Student: The target is a DUF723 domain-containing protein from Vibrio, possibly a single domain of it: MSLNIDSYLVETYRDNETGVLVKVYESCTTSSEYEHKVRELTNGFVRRLEHKWPDRFKFSLTRYTNTQCEVTLTCKKHLRDFKNYATYVMKSGDGCPECASESNKVICTESLVLIGEAVHGNRYDYSKTKFRNNKKKVVITCPLHGDFHITPTMHIQQEIGCPDCESS

The starting binder is a nanobody: QVQLVESGGGLVQAGGSLRLSCAASGSIDSIDYMGWYRQAPGKERELVAAIRLRGGRTYYADSVKGRFTISRDNAKNTVYLQMNSLKPEDTAVYYCAALSIEYFTAYWGQGTQVTVSS

Predicted complex (target, then binder):
């Protein structure tokens, strides 16, 4: 049975001094009733998240009230706490910023290799290539002259290859 | 999102020909290259041919130069691979790819089997 905190909502108004939207809850007459409802909502959120994304997060710091709230989670892979919106974490198992960054780097490295092959043909070996961003140099291997370091922007957009091939 | 629909694969005798086609739809304005990759059993995926959508520059693997031709129908956002003088070594699953430099993203078709019998 899911807990709905909005069943306790009696008024919503905009504070004239701060401009903040204020929600007033009346049917909780003590803080313990409110905290009980929040714990029930949190338990439901945790169950849904563990079902959808098993073994991804620890929830010891997690407090959930609705899909628009920020939740604090612990990433099991990177062993770090992070905050993100509940709706985003429910949609994506990469709610941890470090997980998202790692996923993006792997995908972008594959894409850089494919684009490099399209631009330069099969001239180069990209087995040492790890994409980080367009401005950080990657390692590419020329079969004639060995490894060279070049940014993705220079290699792809400017179509620049091995400097030793170009200088001869 | 970009969707790629491949066609034209099949079984053919050595020396024969096939034409593969790949129709792109969706958010295609960001696509810079389209091309064909292949993967034979137990081998790594390799580039076969690519075409730069702006300007029409083409690239070919050494193993297919003179035998395969990549082309584009600008009006239909479709890329073709004409494969002539096919050899048993050309047997593989052929994948259409669409590549975006701006997003460093590749979109893939489902692959089509090409089998060249001796």
């Amino acid at each position: 049975m899911s807990l709905n905190i909005d069943s306790y909502l009696v008024e919503t108004y905009r504070d004239n001094e701060t401009g903040v939207l204020v929600k007033v809850y009346e049917s909780c007459t003590t803080s313990s009733e409110y905290e009980h409802k929040v714990r029930e909502l949190t338990n439901g959120f945790v169950r849904r998240l563990e079902h959808k994304w098993p073994d991804r997060f620890k929830f010891s710091l997690t407090r959930y009230t609705n899909t628009q709230c920020e939740v604090t989670l612990t990433c099991k892979k990177h062993l770090r706490d992070f905050k993100n919106y509940a709706t985003y974490v429910m949609k994506s198992g990469d709610g941890c910023p470090e997980c998202a960054s790692e996923s993006n780097k792997v995908i972008c490295t594959e894409s850089l290799v494919l684009i490099g092959e399209a631009v330069h043909g099969n001239r180069y070996d990209y087995s040492k290539t790890k994409f980080r961003n367009n401005k950080k140099k990657v390692v590419i291997t020329c079969p004639l002259h060995g490894d060279f370091h070049i940014t993705p922007t220079m290699h792809i957009q400017q179509e620049i290859g091995c400097p030793d091939c170009e200088s001869s | 999102q970009v969707q790629l629909v491949e066609s034209g694969g099949g079984l053919v005798q050595a020396g024969g020909s096939l034409r593969l086609s790949c129709a792109a739809s969706g958010s295609i304005d960001s696509i810079d290259y389209m091309g064909w990759y292949r993967q034979a059993p137990g081998k790594e995926r390799e580039l076969v041919a690519a075409i730069r959508l702006r300007g029409g520059r083409t690239y070919y693997a050494d193993s297919v130069k003179g035998r395969f031709t990549i082309s584009r129908d600008n009006a239909k956002n479709t890329v073709y691979l004409q494969m002539n003088s096919l050899k048993p070594e050309d047997t593989a699953v052929y994948y259409c790819a669409a590549l975006s430099i701006e997003y460093f993203t590749a979109y893939w078709g489902q692959g089509t089997q090409v089998t060249v019998s001796s």

Where is the site?

Tutor: It centres on the target's helical stretch from Glu110 to His120, with helical Pro152, Ile156 and Gln157 alongside. Target loops add Asn104 to Cys108, Gly121, Asn122, Phe131, Asn134 and Glu159. Numbering is sequential along each chain, with no antibody scheme. Every structure and outcome here is computed, and none is measured.

Student: Assume we swap the binder's tyrosine 33 to glycine, in CDR1. Is binding predicted to drop?

Tutor: Yes, it's predicted to drop. Neither this variant nor the start docks convincingly, so contacts can't explain why. The start remains the parent, meaning the best design so far, on which each step builds.

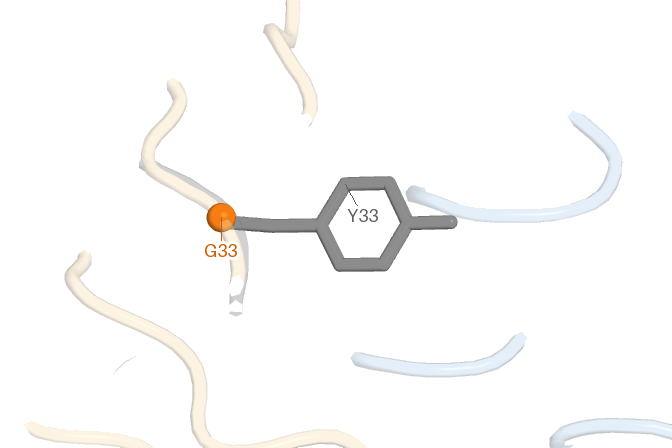
Tyrosine 33 to glycine, with the old side chain gray and the new orange; target residues, blue in close-ups, are too distant to appear here. Only one of the repeated predictions is pictured each time, with dashes for its possible hydrogen bonds; only those that persist from model to model count as bonds in the text.

Student: Is leucine 99 to glutamate with phenylalanine 104 to glycine, both in CDR3, bad news for binding?

Tutor: Yes, predicted binding suffers, and the parent stays. There is still no reliable pose, so blaming the loss of hydrophobic side chains is only a guess.

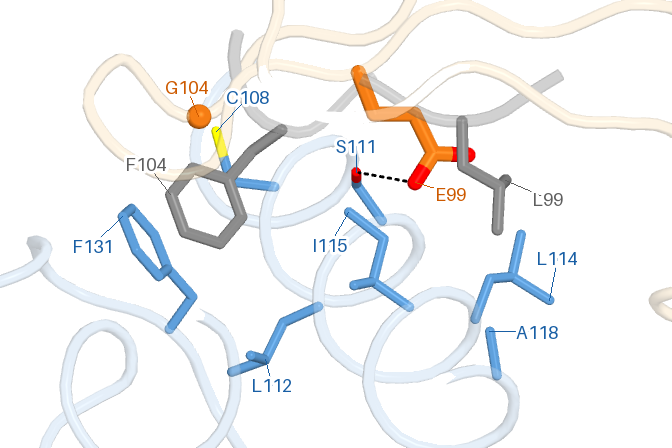
Leucine 99 to glutamate and phenylalanine 104 to glycine, with target residues including Leu112, Leu114, Ile115 and Phe131.

Student: Briefly, leucine 99 to alanine and binding?

Tutor: Essentially no predicted effect, so the swap isn't kept. Ala99 rests against the target's Ile115, but the parent offers no dependable pose for comparison.

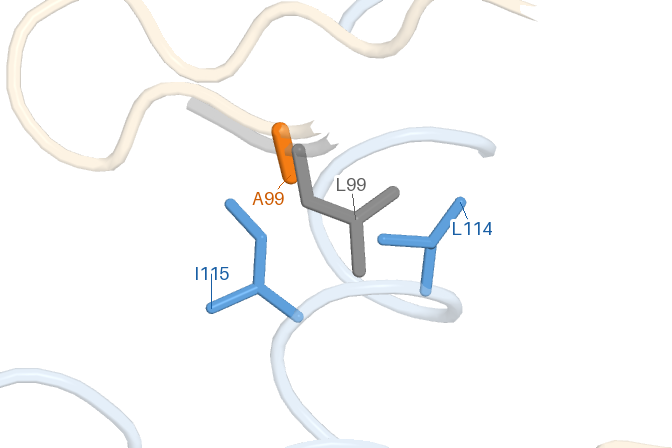
Leucine 99 to alanine, with target Leu114 and Ile115.

Student: Suppose CDR2 takes arginine 52 to tyrosine and tyrosine 59 to tryptophan. Is binding predicted to fall?

Tutor: No, it's predicted to stay about level. With or without these aromatic swaps, the binder's placement is uncertain. The parent is unchanged.

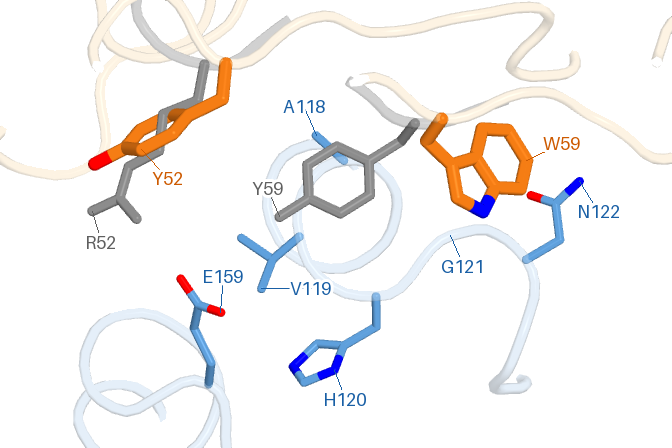
Arginine 52 to tyrosine and tyrosine 59 to tryptophan, with target Ala118 through Asn122 and Glu159.

Student: Frankly, is tyrosine 59 to asparagine bad news?

Tutor: No, good news: predicted binding rises, and this becomes the parent. The previously unsettled binder now has a credible pose. Its Asn59 hydrogen-bonds to the backbone of the target's Ala118 and Val119 and lies against Gly121. A short amide plausibly suits the exposed backbone near a helix end.

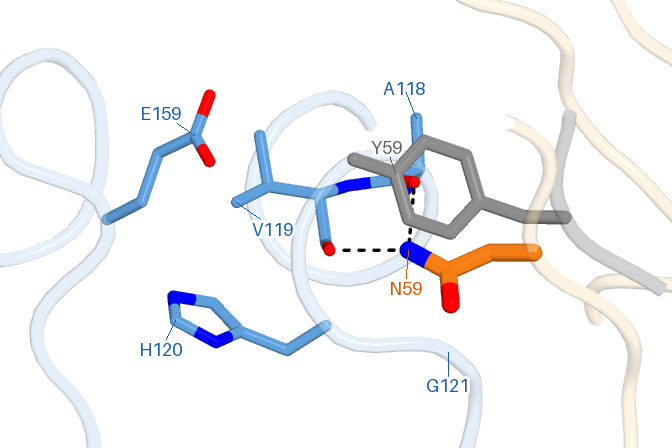
Tyrosine 59 to asparagine, with target Ala118 through Gly121 and Glu159.

Student: In short, what do alanine 50 to tryptophan, in CDR2, and leucine 99 to methionine do to binding?

Tutor: They're predicted to impair it, and neither is kept. In the parent, Ala50 sits against the target's Ala118, and Leu99 against its Leu114 and Ile115. The variant loses its defined pose. Tryptophan may crowd the helix, though the methionine could share the blame.

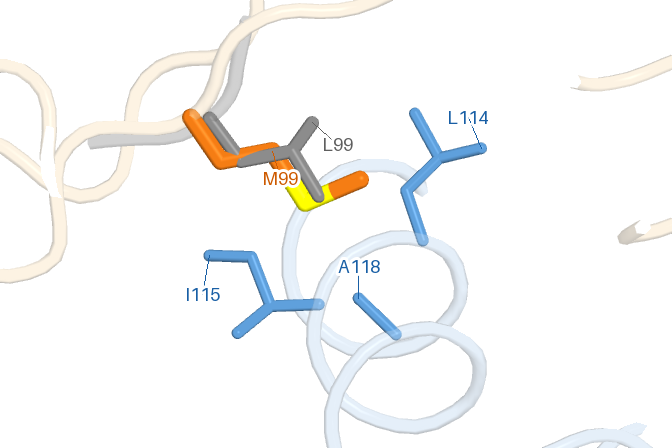
Leucine 99 to methionine, laid onto the parent's pose, with target Leu114, Ile115 and Ala118.

Student: Assume leucine 99 to arginine comes alone. Is binding predicted to drop?

Tutor: Yes, it's predicted to drop sharply, so Leu99 stays. The binder no longer docks reliably. The likely problem is a long, charged side chain where leucine meets the target's hydrophobic Leu114 and Ile115.

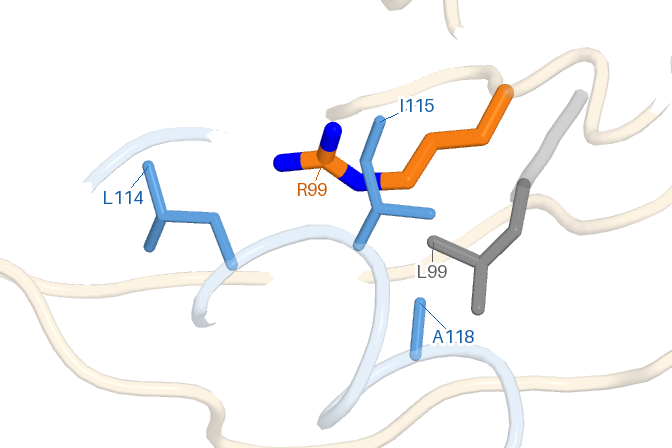
Leucine 99 to arginine, with target Leu114, Ile115 and Ala118.

Student: Is asparagine 59 to tyrosine, together with phenylalanine 104 to leucine, bad news?

Tutor: No, the prediction is neutral, and the parent stays. Tyr59 trades the hydrogen bonds to target Ala118 and Val119 for bonds to Asn122. Leu104 keeps phenylalanine's contacts with target Cys108, Ser111, Leu112 and Phe131, but loses Ile115. Elsewhere, the binder's Tyr33 lets go of target Glu159, and its Tyr37 and Arg45 lose contacts with target Leu114. The new bonds may offset those losses.

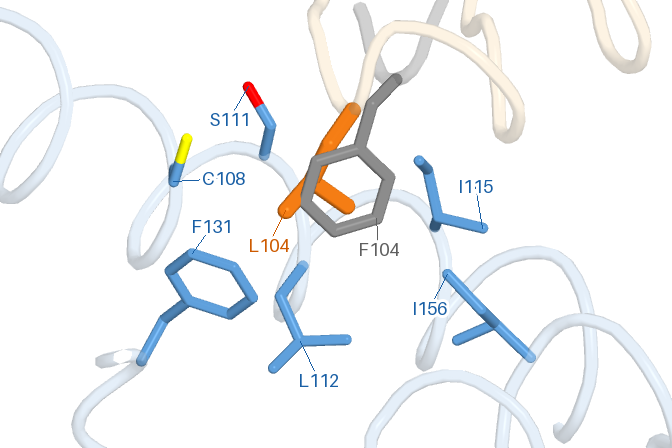
Phenylalanine 104 to leucine, with target Cys108, Ser111, Leu112, Ile115, Phe131 and Ile156.

Student: Briefly, tyrosine 33 to tryptophan plus tyrosine 103 to aspartate, in CDR1 and CDR3?

Tutor: They improve predicted binding, and both enter the parent. Trp33 still covers the target's Ala118 and Val119, without tyrosine's hydrogen bond to Glu159. Binder position 103 has no stable contact before or after, but its neighbours shift. Ile101 replaces packing against target Gln157 with a hydrogen bond from its own backbone. Phe104 gains packing with target Asn134 and Pro152 and gives it up at Cys108 and Ser111. CDR3 may be seated better, though this step alone credits neither swap.

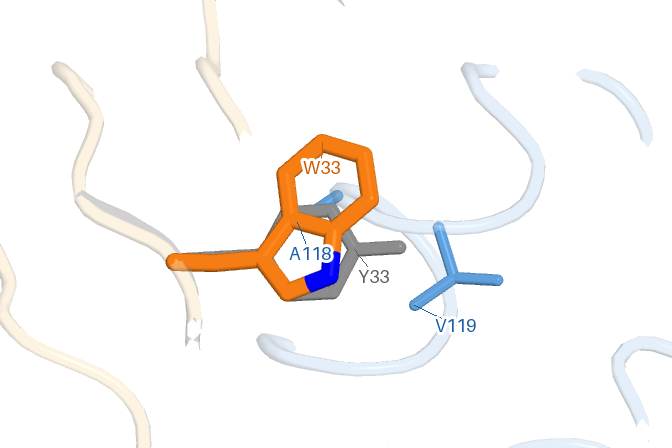
Tyrosine 33 to tryptophan, with target Ala118 and Val119.

Student: Say we introduce arginine 52 to lysine and asparagine 59 to serine. Is binding expected to drop?

Tutor: Yes, it's expected to drop, so both are discarded. Lys52 preserves the salt bridge to the target's Glu159. Ser59 still bonds to the backbone of target Ala118 but misses Val119 and Gly121, perhaps because it's too short. The binder's Ile101 also loses its bond to target Gln157, and its Ala106 comes away from target Ser111. Either swap could contribute.

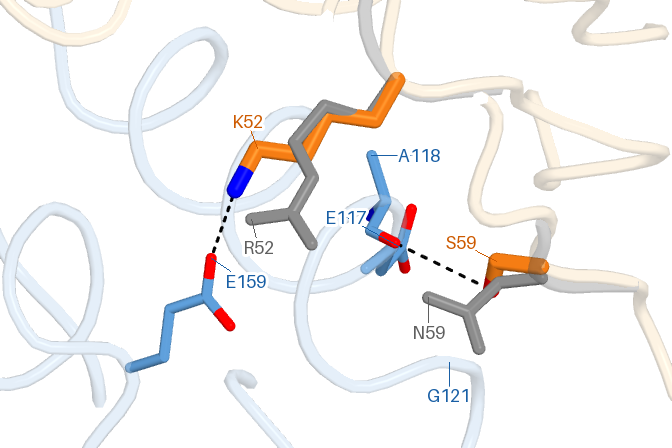
Arginine 52 to lysine and asparagine 59 to serine, with target Glu117, Ala118, Gly121 and Glu159.

Student: Honestly, are serine 100 to aspartate and glutamate 102 to serine bad news?

Tutor: No, good news: modelled binding rises, and this CDR3 pair joins the parent. Before and after, binder position 100 only grazes the target's Ile115, and position 102 its Gln157. The contacts don't explain the gain.

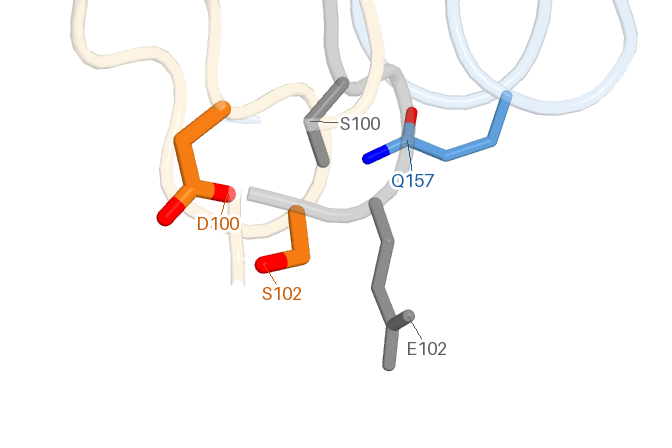
Serine 100 to aspartate and glutamate 102 to serine, with target Gln157.

Student: Asparagine 59 to leucine and binding?

Tutor: It's predicted to impair it badly, so Asn59 stays. Leu59 merely leans on the target's Ala118, giving up the backbone hydrogen bonds and the Gly121 contact. Leucine is close to asparagine in size but has a nonpolar side chain, which suggests that hydrogen bonding is what matters here.

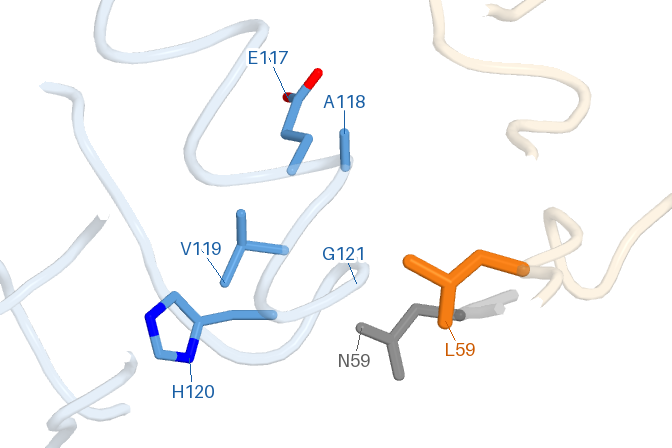
Asparagine 59 to leucine, with target Glu117 through Gly121.

Student: Assume tyrosine 107 to asparagine, at the end of CDR3. Is binding predicted to drop?

Tutor: Yes, it's predicted to drop steeply, and the parent stands. Tyr107 lies against the target's Asn104 and Lys105, whereas Asn107 finds no lasting partner. The binder's Val2, Thr105 and Ala106 also lose their holds on target Asn104, Lys105 and Val106, respectively. The ring probably steadies this whole edge of the interface.

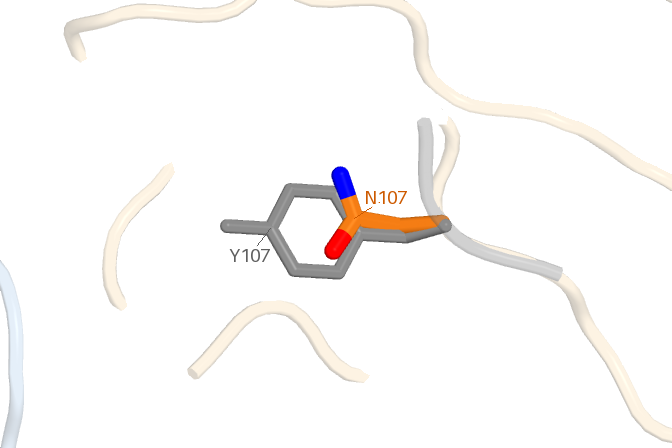
Tyrosine 107 to asparagine, with the old binder laid onto the new pose.

Student: Is phenylalanine 104 to leucine with alanine 106 to proline, also in CDR3, bad news?

Tutor: Yes, predicted binding suffers, and neither is kept. Leu104 retains the target's Ser111, Leu112, Phe131 and Ile156 and adds Ile115, but loses Asn134, Pro152 and Gln157. Pro106 loses alanine's backbone hydrogen bond with target Val106, consistent with proline lacking an amide hydrogen. Contacts with target Asn104 and Lys105 thin out too. Both swaps are plausible causes.

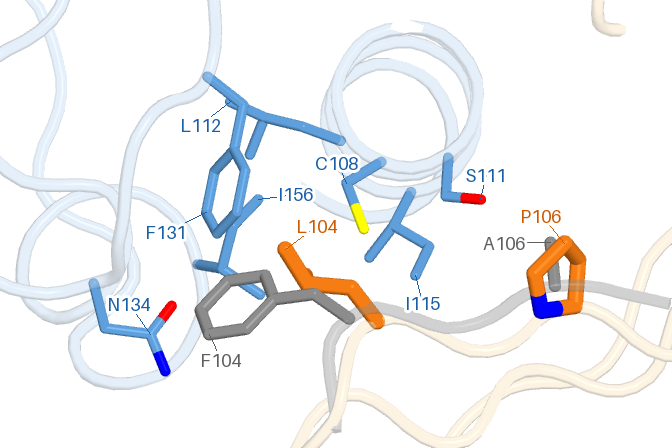
Phenylalanine 104 to leucine and alanine 106 to proline, with target residues including Ser111, Leu112, Phe131 and Ile156.

Student: Briefly, asparagine 59 to tyrosine with CDR3's threonine 105 to arginine?

Tutor: They greatly impair predicted binding, so the parent stays. Tyr59 again bonds to the target's Asn122 instead of Ala118 and Val119. Arg105 gives up threonine's packing against target Lys105 and only brushes Ser111 and Ile115. Among other shifts, the binder's Val2 and Ala106 lose their bonds to target Asn104 and Val106. Since Tyr59 is tolerated in an earlier pairing, I suspect the arginine, but it isn't tested alone.

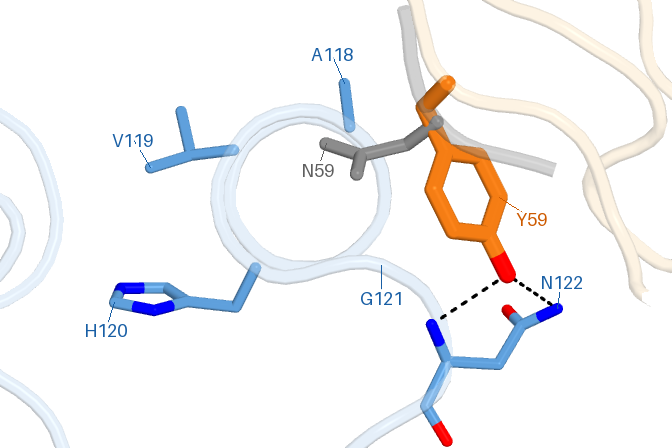
Asparagine 59 to tyrosine, with target Ala118 through Asn122.

Student: Suppose CDR2 takes alanine 50 to methionine and arginine 57 to histidine. Is binding predicted to fall?

Tutor: Yes, it's predicted to fall a long way, and both are dropped. The parent's Ala50 touches target Ala118, and its Arg57 forms a salt bridge with target Glu159. The variant has no trustworthy pose. Methionine may be too bulky, and mostly neutral histidine is a poor substitute for arginine's charge, but their effects can't be separated.

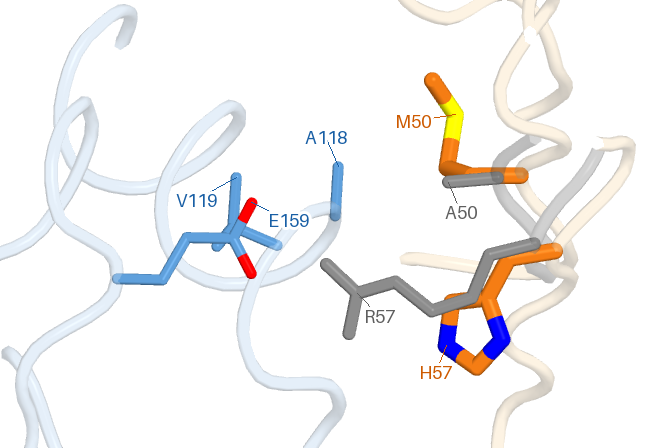
Alanine 50 to methionine and arginine 57 to histidine, with target Ala118, Val119 and Glu159.

Student: Is changing tryptophan 33 to tyrosine, its original residue, bad news?

Tutor: No, good news: predicted binding rises, and this becomes the parent. Either ring covers the target's Ala118 and Val119, but the binder's Leu99 now regains target Leu114. The smaller ring may let the surfaces settle together. This also hints that Asp103 drives the earlier paired gain, although CDR3 now differs.

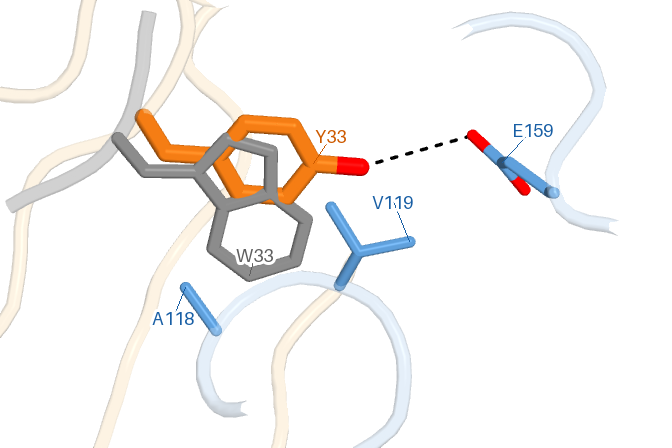
Tryptophan 33 to tyrosine, with target Ala118, Val119 and Glu159.

Student: In short, aspartate 100 to histidine with tyrosine 107 to aspartate?

Tutor: They severely impair predicted binding, and neither is kept. His100, like aspartate, scarcely reaches the target's Ile115. Asp107 loses the ring's contacts with target Asn104 and Lys105, and the binder's Val2 and Thr105 lose theirs too. Its Leu99 slips off target Leu114, while its Arg52 gains a salt bridge to target Glu159. The resemblance to the lone asparagine swap at 107 points to the missing ring.

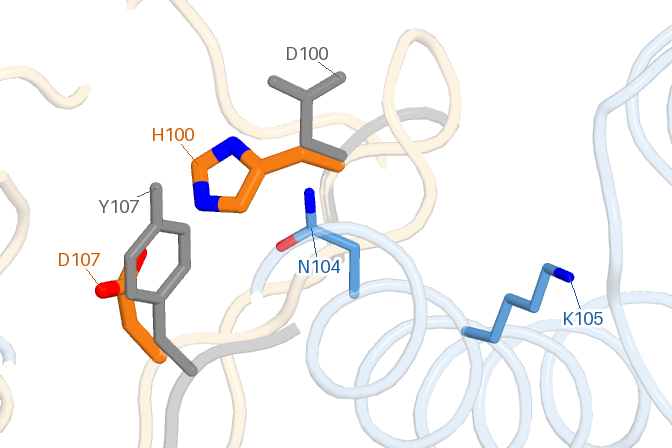
Aspartate 100 to histidine and tyrosine 107 to aspartate, with target Asn104 and Lys105.

Student: Which design comes out best overall?

Tutor: The current parent: QVQLVESGGGLVQAGGSLRLSCAASGSIDSIDYMGWYRQAPGKERELVAAIRLRGGRTNYADSVKGRFTISRDNAKNTVYLQMNSLKPEDTAVYYCAALDISDFTAYWGQGTQVTVSS

It carries tyrosine 59 to asparagine, serine 100 to aspartate, glutamate 102 to serine and tyrosine 103 to aspartate. Its predicted binding is far better than the start's, and its interface is modelled with confidence.

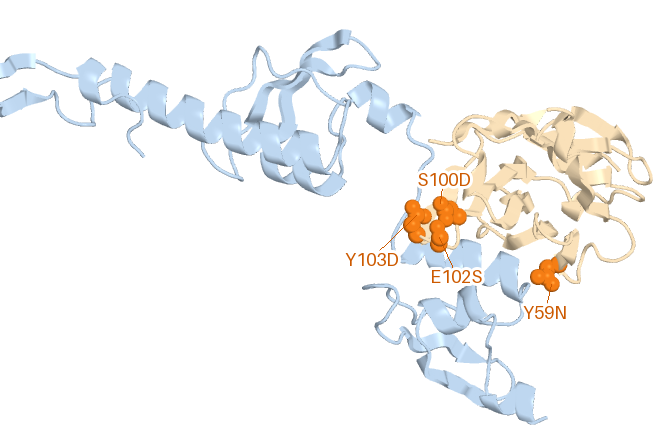
The whole final complex, with the target pale blue, the binder pale orange and side chains that differ from the start as orange spheres.

Student: So what does this target want from a binder?

Tutor: The predictions favor a short hydrogen-bonding amide at binder position 59, facing the backbone of target Ala118 and Val119. They favor tyrosine's ring at 107, against target Asn104 and Lys105, and a modest hydrophobic side chain at 99, against target Leu114 and Ile115. At binder position 33, tyrosine does better than tryptophan or glycine. Single swaps support each of these.

With less certainty, paired swaps favor a small Ala50, a positive Arg57 facing target Glu159, and Phe104 among target Leu112, Phe131, Pro152 and Ile156. They also favor keeping the binder's Thr105 and Ala106 along the target loop, and having Asp100, Ser102 and Asp103 despite little direct contact. The framework's Val2, Tyr37, Arg45, Leu47 and Trp108 touch the target too, as does CDR3's Ile101, but no swap tests them.

The predictions argue most clearly against the binder having arginine at 99, leucine at 59 or a small polar residue at 107. More tentatively, they argue against bulk at 50, arginine at 105 and proline at 106.